Mutations at the interface of a minibinder directed at an importin N-terminal domain-containing protein

The target is an importin N-terminal domain-containing protein from Ditrysia, possibly a single domain of it: MEVQEALASLDMLMSEFFASATSNYRKREIENMLENFSNRQDSWKHCLLFLQKSQNQYVLMFTLTTLENIINRQWISLSDNEKSEIRLTLWNELMARHEVMLYFIRNKVAALMVSIARYDWPHLYSDFFSNIVELIKCEGRRCLLGLVLAQAASEELGAARDTGVLLPSARRNQLERLMLKGMPQMLSALSG

The starting binder has 64 residues: MSRRKLKLFKILMKKSPTKKRKKKFKKIRKNLSKGTSKLNKQFAYFNVSQQMDEKLEEILEEIL

Modelled complex:
Amino acid sequence: MEVQEALASLDMLMSEFFASATSNYRKREIENMLENFSNRQDSWKHCLLFLQKSQNQYVLMFTLTTLENIINRQWISLSDNEKSEIRLTLWNELMARHEVMLYFIRNKVAALMVSIARYDWPHLYSDFFSNIVELIKCEGRRCLLGLVLAQAASEELGAARDTGVLLPSARRNQLERLMLKGMPQMLSALSG
Amino acid sequence: MSRRKLKLFKILMKKSPTKKRKKKFKKIRKNLSKGTSKLNKQFAYFNVSQQMDEKLEEILEEIL
Repeated sequence: MEVQEALASLDMLMSEFFASATSNYRKREIENMLENFSNRQDSWKHCLLFLQKSQNQYVLMFTLTTLENIINRQWISLSDNEKSEIRLTLWNELMARHEVMLYFIRNKVAALMVSIARYDWPHLYSDFFSNIVELIKCEGRRCLLGLVLAQAASEELGAARDTGVLLPSARRNQLERLMLKGMPQMLSALSG
Repeated sequence: MSRRKLKLFKILMKKSPTKKRKKKFKKIRKNLSKGTSKLNKQFAYFNVSQQMDEKLEEILEEIL
């Protein structure tokens, strides 16, 4: 109930923001409202439901940007249960809808999974790598999704240090070793 | 079959969608006025990224 009202309000605000007649003053008001929402401690709860329910690309863009900021800036402050809820909801939505998502949205959700793995693999997110390998073993679009995830993982977790998120060098080195350790399974999946 | 999966992966690694989107966004941000709203900048990034991902997807689908 409350979430449906919030989603309807967000749809209306986005439609108004991008309407040609809307004044710059009103656009700034809308941006302030959206920023205030994004800064709420529990905004991720609404964002997960928006991801599941919205067909509006601007709402989805805002939702994924908010979730990205939470993962990059606030992740340590979330409980393990909250982290798992976010991770599993994103994963389940990706699995259910990757064939019908806009390509950037699908790829952004995949990038968020990798961003979560940056902090939580292999402990809380123990099946991160095996899920990718299993997707690559599939045919068709599931394989493609696995390859998209693998590319994102290689770029963000491997030896490349071209991320906007700072990690302790020990964690960075651990991730590099985990990626190298998993490479034989990856290569086998690509071959089969 | 295995050649198809490896070819798809090589294309994804070579084109590096994340790096290409970041590079394109830097160029877009540089050309936008400093007064351009945060939401408009995000939308510009979204539109460019979607266009780039569409082009890449066409290549991948032809192999798939």

The site is largely helical. Binder helix 1 lays Leu8, Phe9 and Leu12 against target Leu147, and the start of helix 2 meets target Gln151 and Glu155. Helix 3 runs from a hydrophobic patch around target Phe17, Phe18 and Met61, past target Tyr103 and Phe104, to target Arg141.

All structures and binding outcomes here are computed predictions, and none comes from an experiment. Each variant is compared with the parent, the best design at that point. Mutations are always in the binder, and target residues are identified as such.

Lys19Arg+Leu64Gln ranks far below the starting design. Lys19 in helix 2 rests against target Glu155, which the arginine only grazes. The terminal Leu64 lies on target Gly140 and Arg141, whereas glutamine finds no stable partner. Leu12 also leaves target Val148, and Glu61 loses its hydrogen bond to target Tyr103, suggesting a loosening beyond the mutated positions.

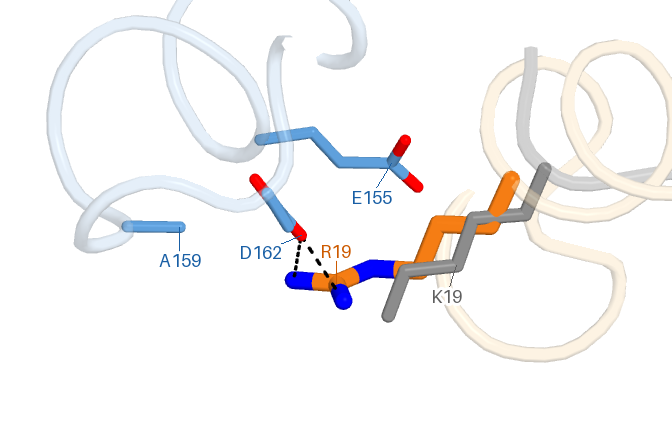
Lys19Arg is shown with the old side chain in gray, the new one in orange, and target Glu155, Ala159 and Asp162 in blue. Only one of the repeated predictions is pictured each time, with dashes for its possible hydrogen bonds; only those that persist from model to model count as bonds in the text.

Phe9Ser+Ser37His is strongly disfavored by the calculation. In the parent, Phe9 sits among target Leu147, Ala150 and Leu190, and the loop residue Ser37 hydrogen-bonds to target Glu31. The variant cannot be placed reliably, so its contacts are unknown. Serine would probably leave the hydrophobic patch uncovered, but the bulkier histidine could also contribute.

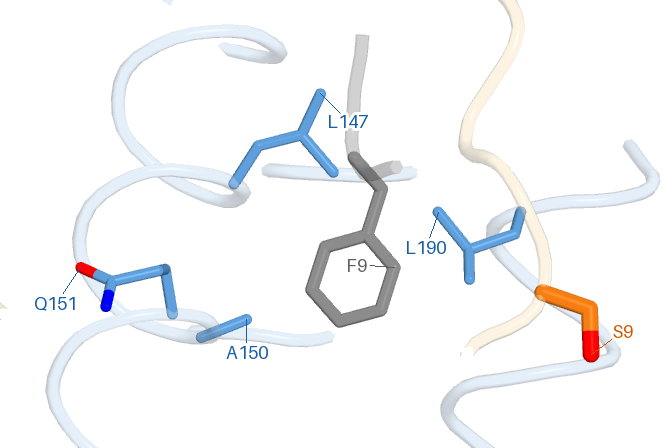
Phe9Ser, with the variant superimposed on the parent's pose, is shown beside target Leu147, Ala150, Gln151 and Leu190.

Pro17Ser+Glu57Leu is expected to hurt binding. Pro17 in helix 2 leans on target Gln151, which serine hardly reaches. In helix 3, Leu57 keeps the contact with target Tyr103 and adds target Leu144, but gives up the glutamate's salt bridges to target Arg106 and Arg141. The added nonpolar contact may be too little to offset these losses.

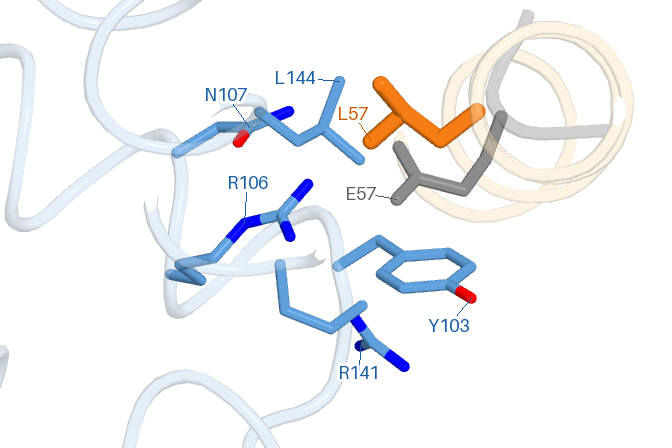
Glu57Leu is shown with target Tyr103, Arg106, Asn107, Arg141 and Leu144.

With Arg21Asn+Gln42Thr, the modelled interface deteriorates sharply. Arg21 extends from helix 2 to target Phe104, while asparagine makes no lasting contact. Gln42 in helix 3 lies against target Met61, which threonine merely brushes. Both replacements are shorter, so lost reach is a plausible cause.

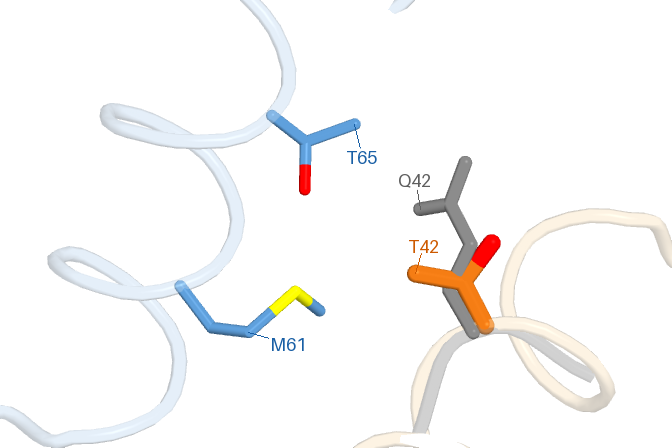
Gln42Thr is shown beside target Met61 and Thr65.

Asn40Asp+Phe43Trp ranks higher and becomes the parent. Both positions lie early in helix 3. Asp40 retains the asparagine's contact with target Phe17, and its charge adds a salt bridge to target Lys27. Trp43 covers target Phe18, Tyr58 and Met61 as phenylalanine does, and its larger ring also reaches target Gln57. Either addition could account for the gain.

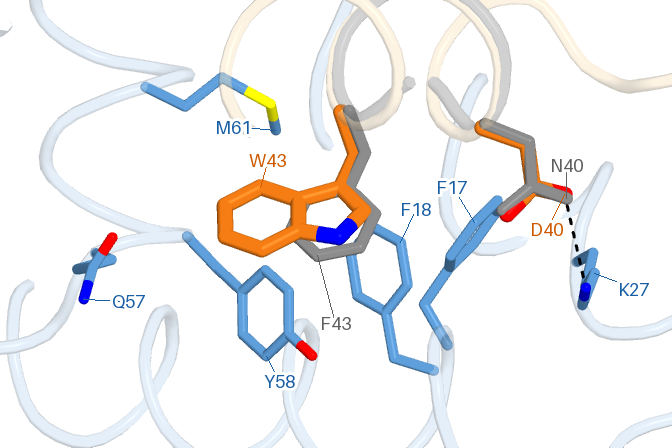
Asn40Asp and Phe43Trp are shown among target Phe17, Phe18, Lys27, Gln57, Tyr58 and Met61.

Arg21Tyr+Lys38Leu ranks below this new parent. Tyrosine fails to keep the contact between Arg21 and target Phe104. Residue 38, at the start of helix 3, hydrogen-bonds to target Glu31 through its backbone, and does so as either lysine or leucine. The contacts thus point toward position 21, although removing a positive charge near a glutamate may also matter.

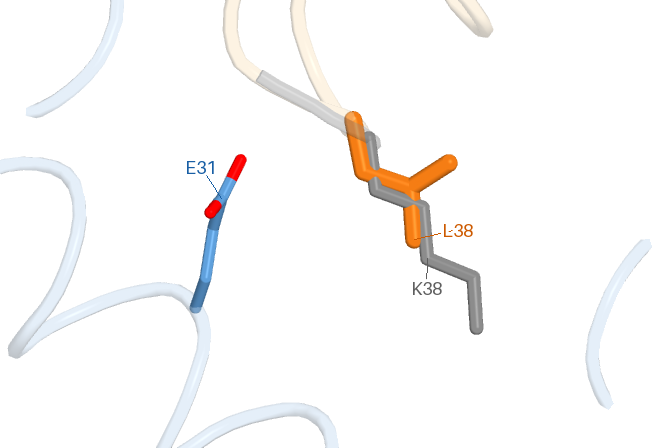
Lys38Leu is shown next to target Glu31.

The calculation heavily disfavors Leu6Lys+Asp53His. Leu6 in helix 1 makes a hydrophobic contact with target Leu190 that lysine largely forfeits. Asp53 in helix 3 sits against target Tyr103 and Phe104 and hydrogen-bonds to target Asn107. Histidine keeps that bond but loses target Tyr103. Leu12, Arg21 and Leu64 also shed contacts, so the pair may disturb how the helices sit.

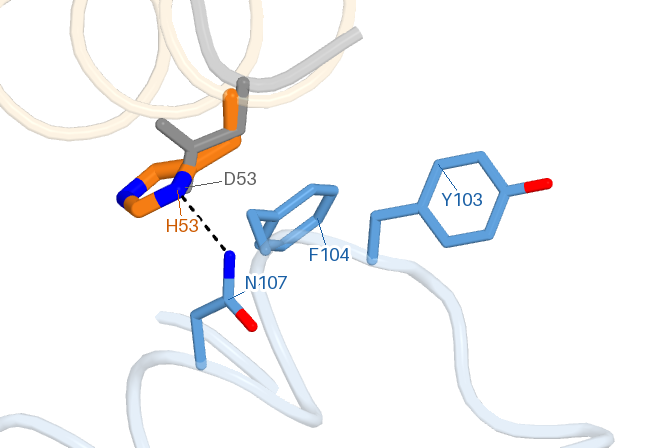
Asp53His is shown with target Tyr103, Phe104 and Asn107.

Arg21Tyr+Leu39Tyr is expected to hurt. Leu39 in helix 3 nestles among target Met14, Phe17, Phe18, Glu31 and Met61. Tyrosine additionally reaches target Leu34 and Phe62, but the hydrogen bonds to target Glu31 from Ser37 and the residue 39 backbone disappear. Tyr21 again misses target Phe104, so the effect of the larger residue at 39 remains uncertain.

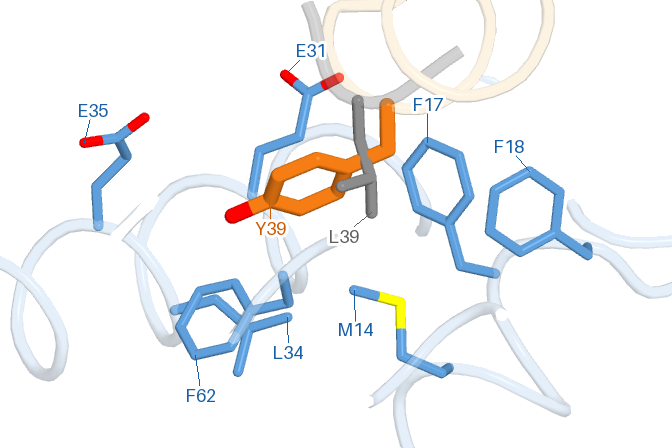
Leu39Tyr is shown among target Met14, Phe17, Phe18, Glu31, Leu34, Glu35 and Phe62.

Arg21Phe+Phe46Tyr ranks much lower than the parent. Phe21 has no persistent contact to replace that of arginine with target Phe104. Phe46 in helix 3 fits against target Met61, Phe104 and Ile105. Tyrosine keeps only target Phe104 of these and hydrogen-bonds to target Gln57. Its hydroxyl may be drawing the ring out of a nonpolar recess toward a polar partner.

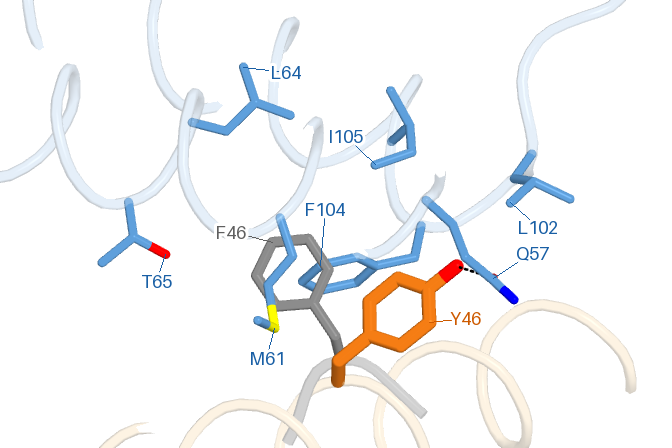
Phe46Tyr is shown with target Gln57, Met61, Leu64, Thr65, Leu102, Phe104 and Ile105.

Under Tyr45Lys+Asp53Asn, the modelled interface deteriorates markedly. Tyr45 in helix 3 only skims target Phe104, and lysine holds no contact. Asn53 preserves the hydrogen bond to target Asn107 and the contact with target Tyr103, but both it and Arg21 lose target Phe104. These changes seem small for so large a drop. Because asparagine resembles aspartate in shape, the shift toward positive charge from both mutations may be involved.

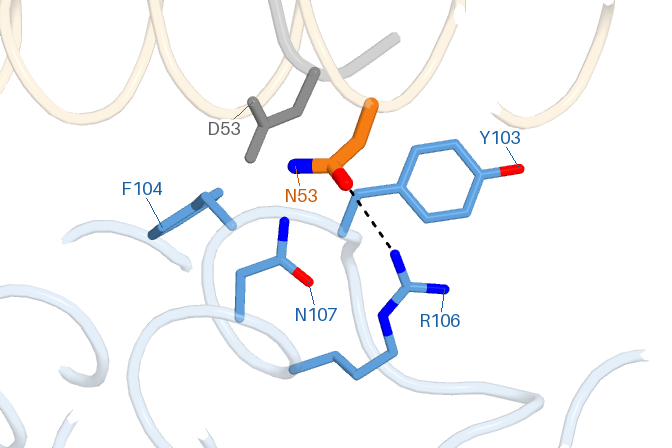
Asp53Asn is shown beside target Tyr103, Phe104, Arg106 and Asn107.

Ser16Asn+Glu61Leu is expected to help, and both mutations are carried forward. Ser16, in the loop after helix 1, scarcely reaches target Gln151 and Glu155, whereas the longer asparagine hydrogen-bonds to both. Nearby, Thr18 gains a hydrogen bond to target Gln151 and Lys22 a salt bridge to target Glu156. In helix 3, Glu61 hydrogen-bonds to target Tyr103 and pairs with target Arg141, while leucine simply rests against that arginine, which also loses its salt bridge to Glu57. The new polar network may outweigh these losses, but neither mutation is tested alone.

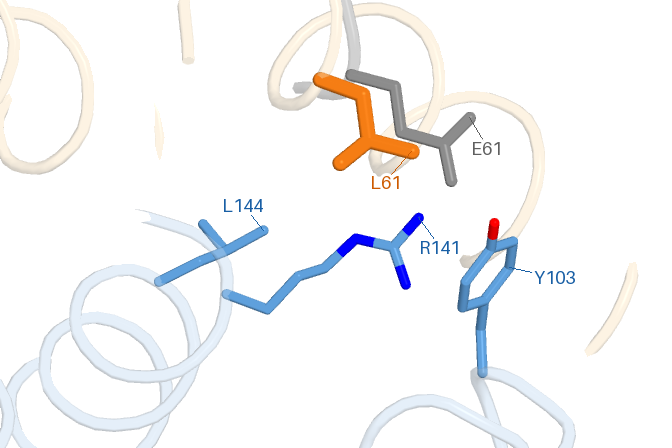
Glu61Leu is shown with target Tyr103, Arg141 and Leu144.

Ser2Gly+Trp43Phe ranks about level with the parent, which is retained. Glycine gives up the hydrogen bond from Ser2, in helix 1, to the backbone of target Ser191. Phe43 still covers target Phe18, Tyr58 and Met61, exchanging target Gln57 for target Met14. Either ring appears to suit this patch, which hints that Asp40 contributes to the earlier gain.

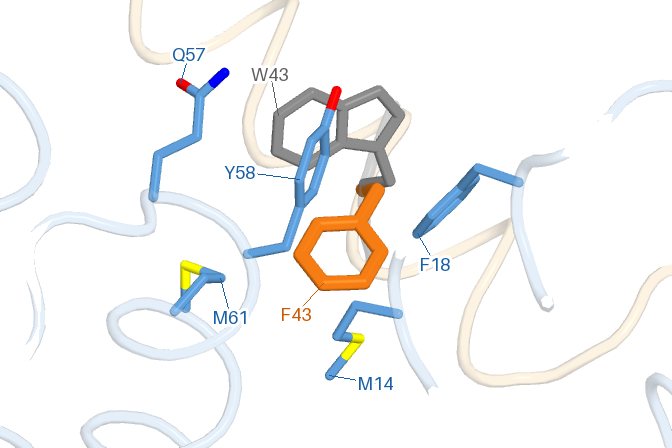
Trp43Phe is shown among target Met14, Phe18, Gln57, Tyr58 and Met61.

Asp53Leu+Glu54Lys is disfavored. Leu53 stays against target Tyr103 and Phe104, but its side chain cannot hydrogen-bond to target Asn107. Its neighbor Lys54 touches target Tyr103, as the glutamate does. Besides the missing bond, removing two acidic residues may be costly on a helix that passes target Arg106 and Arg141.

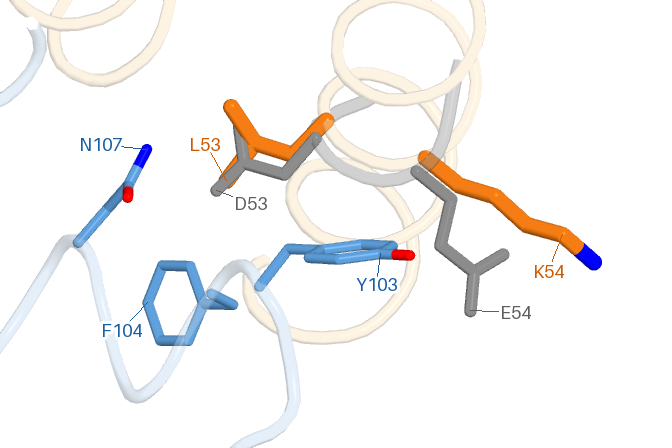
Asp53Leu and Glu54Lys are shown with target Tyr103, Phe104 and Asn107.

Ser49Gly+Asp53Leu ranks lower. Glycine, in the middle of helix 3, loses most of the serine's contact with target Phe104, and Leu53 again lacks the hydrogen bond to target Asn107. Farther away, the polar contacts of Asn16 and Thr18 rearrange. The recurrence of Asp53Leu makes it a suspect, though glycine can also destabilize a helix.

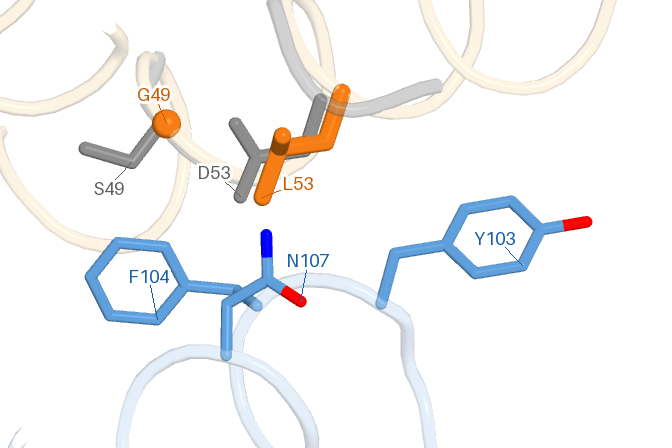
Ser49Gly and Asp53Leu are shown beside target Tyr103, Phe104 and Asn107.

Gln42Glu+Ser49Gly leaves the ranking essentially unchanged and is not adopted. Glu42 settles against target Met61, which the glutamine only grazes in this parent, while Gly49 again has little contact with target Phe104. Arg21 leaves target Phe104, and Gln50 moves its hydrogen bond from that residue's backbone to target Gln57. Unless Glu42 compensates, glycine is tolerated here, making Asp53Leu the likelier liability in the preceding variant.

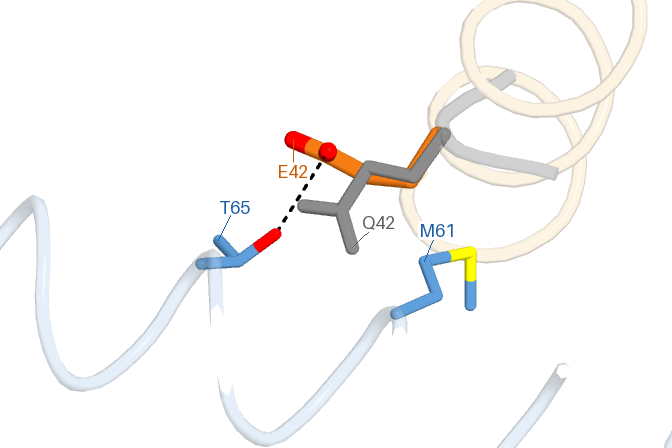
Gln42Glu is shown next to target Met61 and Thr65.

The best design is Ser16Asn+Asn40Asp+Phe43Trp+Glu61Leu, which ranks far above the start and has a confidently predicted interface. Its sequence is: MSRRKLKLFKILMKKNPTKKRKKKFKKIRKNLSKGTSKLDKQWAYFNVSQQMDEKLEEILLEIL

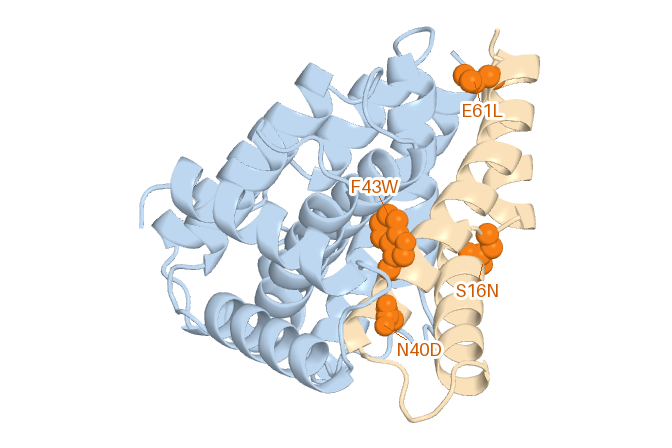
The whole final complex is shown with the target in pale blue, the binder in pale orange, and side chains that differ from the start as orange spheres.

The predictions favor a binder with two hydrophobic footholds. Leu8, Phe9 and Leu12 cover the surface around target Leu147, and Leu12 loses target Val148 in several of the lowest-ranking variants. Leu39, tryptophan or phenylalanine at 43, and Phe46 span the surface from target Phe17 through Met61 to Phe104. Around these footholds, the favored design places Asn16 at target Gln151 and Glu155, Asp40 at target Lys27, Asp53 at target Asn107, Glu57 at target Arg106, and Leu61 against target Arg141.

The calculations argue for keeping aspartate at 53 and arginine at 21, since every variant replacing either ranks lower, although the contact between Arg21 and target Phe104 can lapse without evident cost. They also caution against polar substitutes for Leu6, Phe9 and Leu64, and against a hydroxyl on the ring at 46. Positions 2 and 49 appear more permissive. Because all mutations come in pairs, each of these single-position preferences is an inference.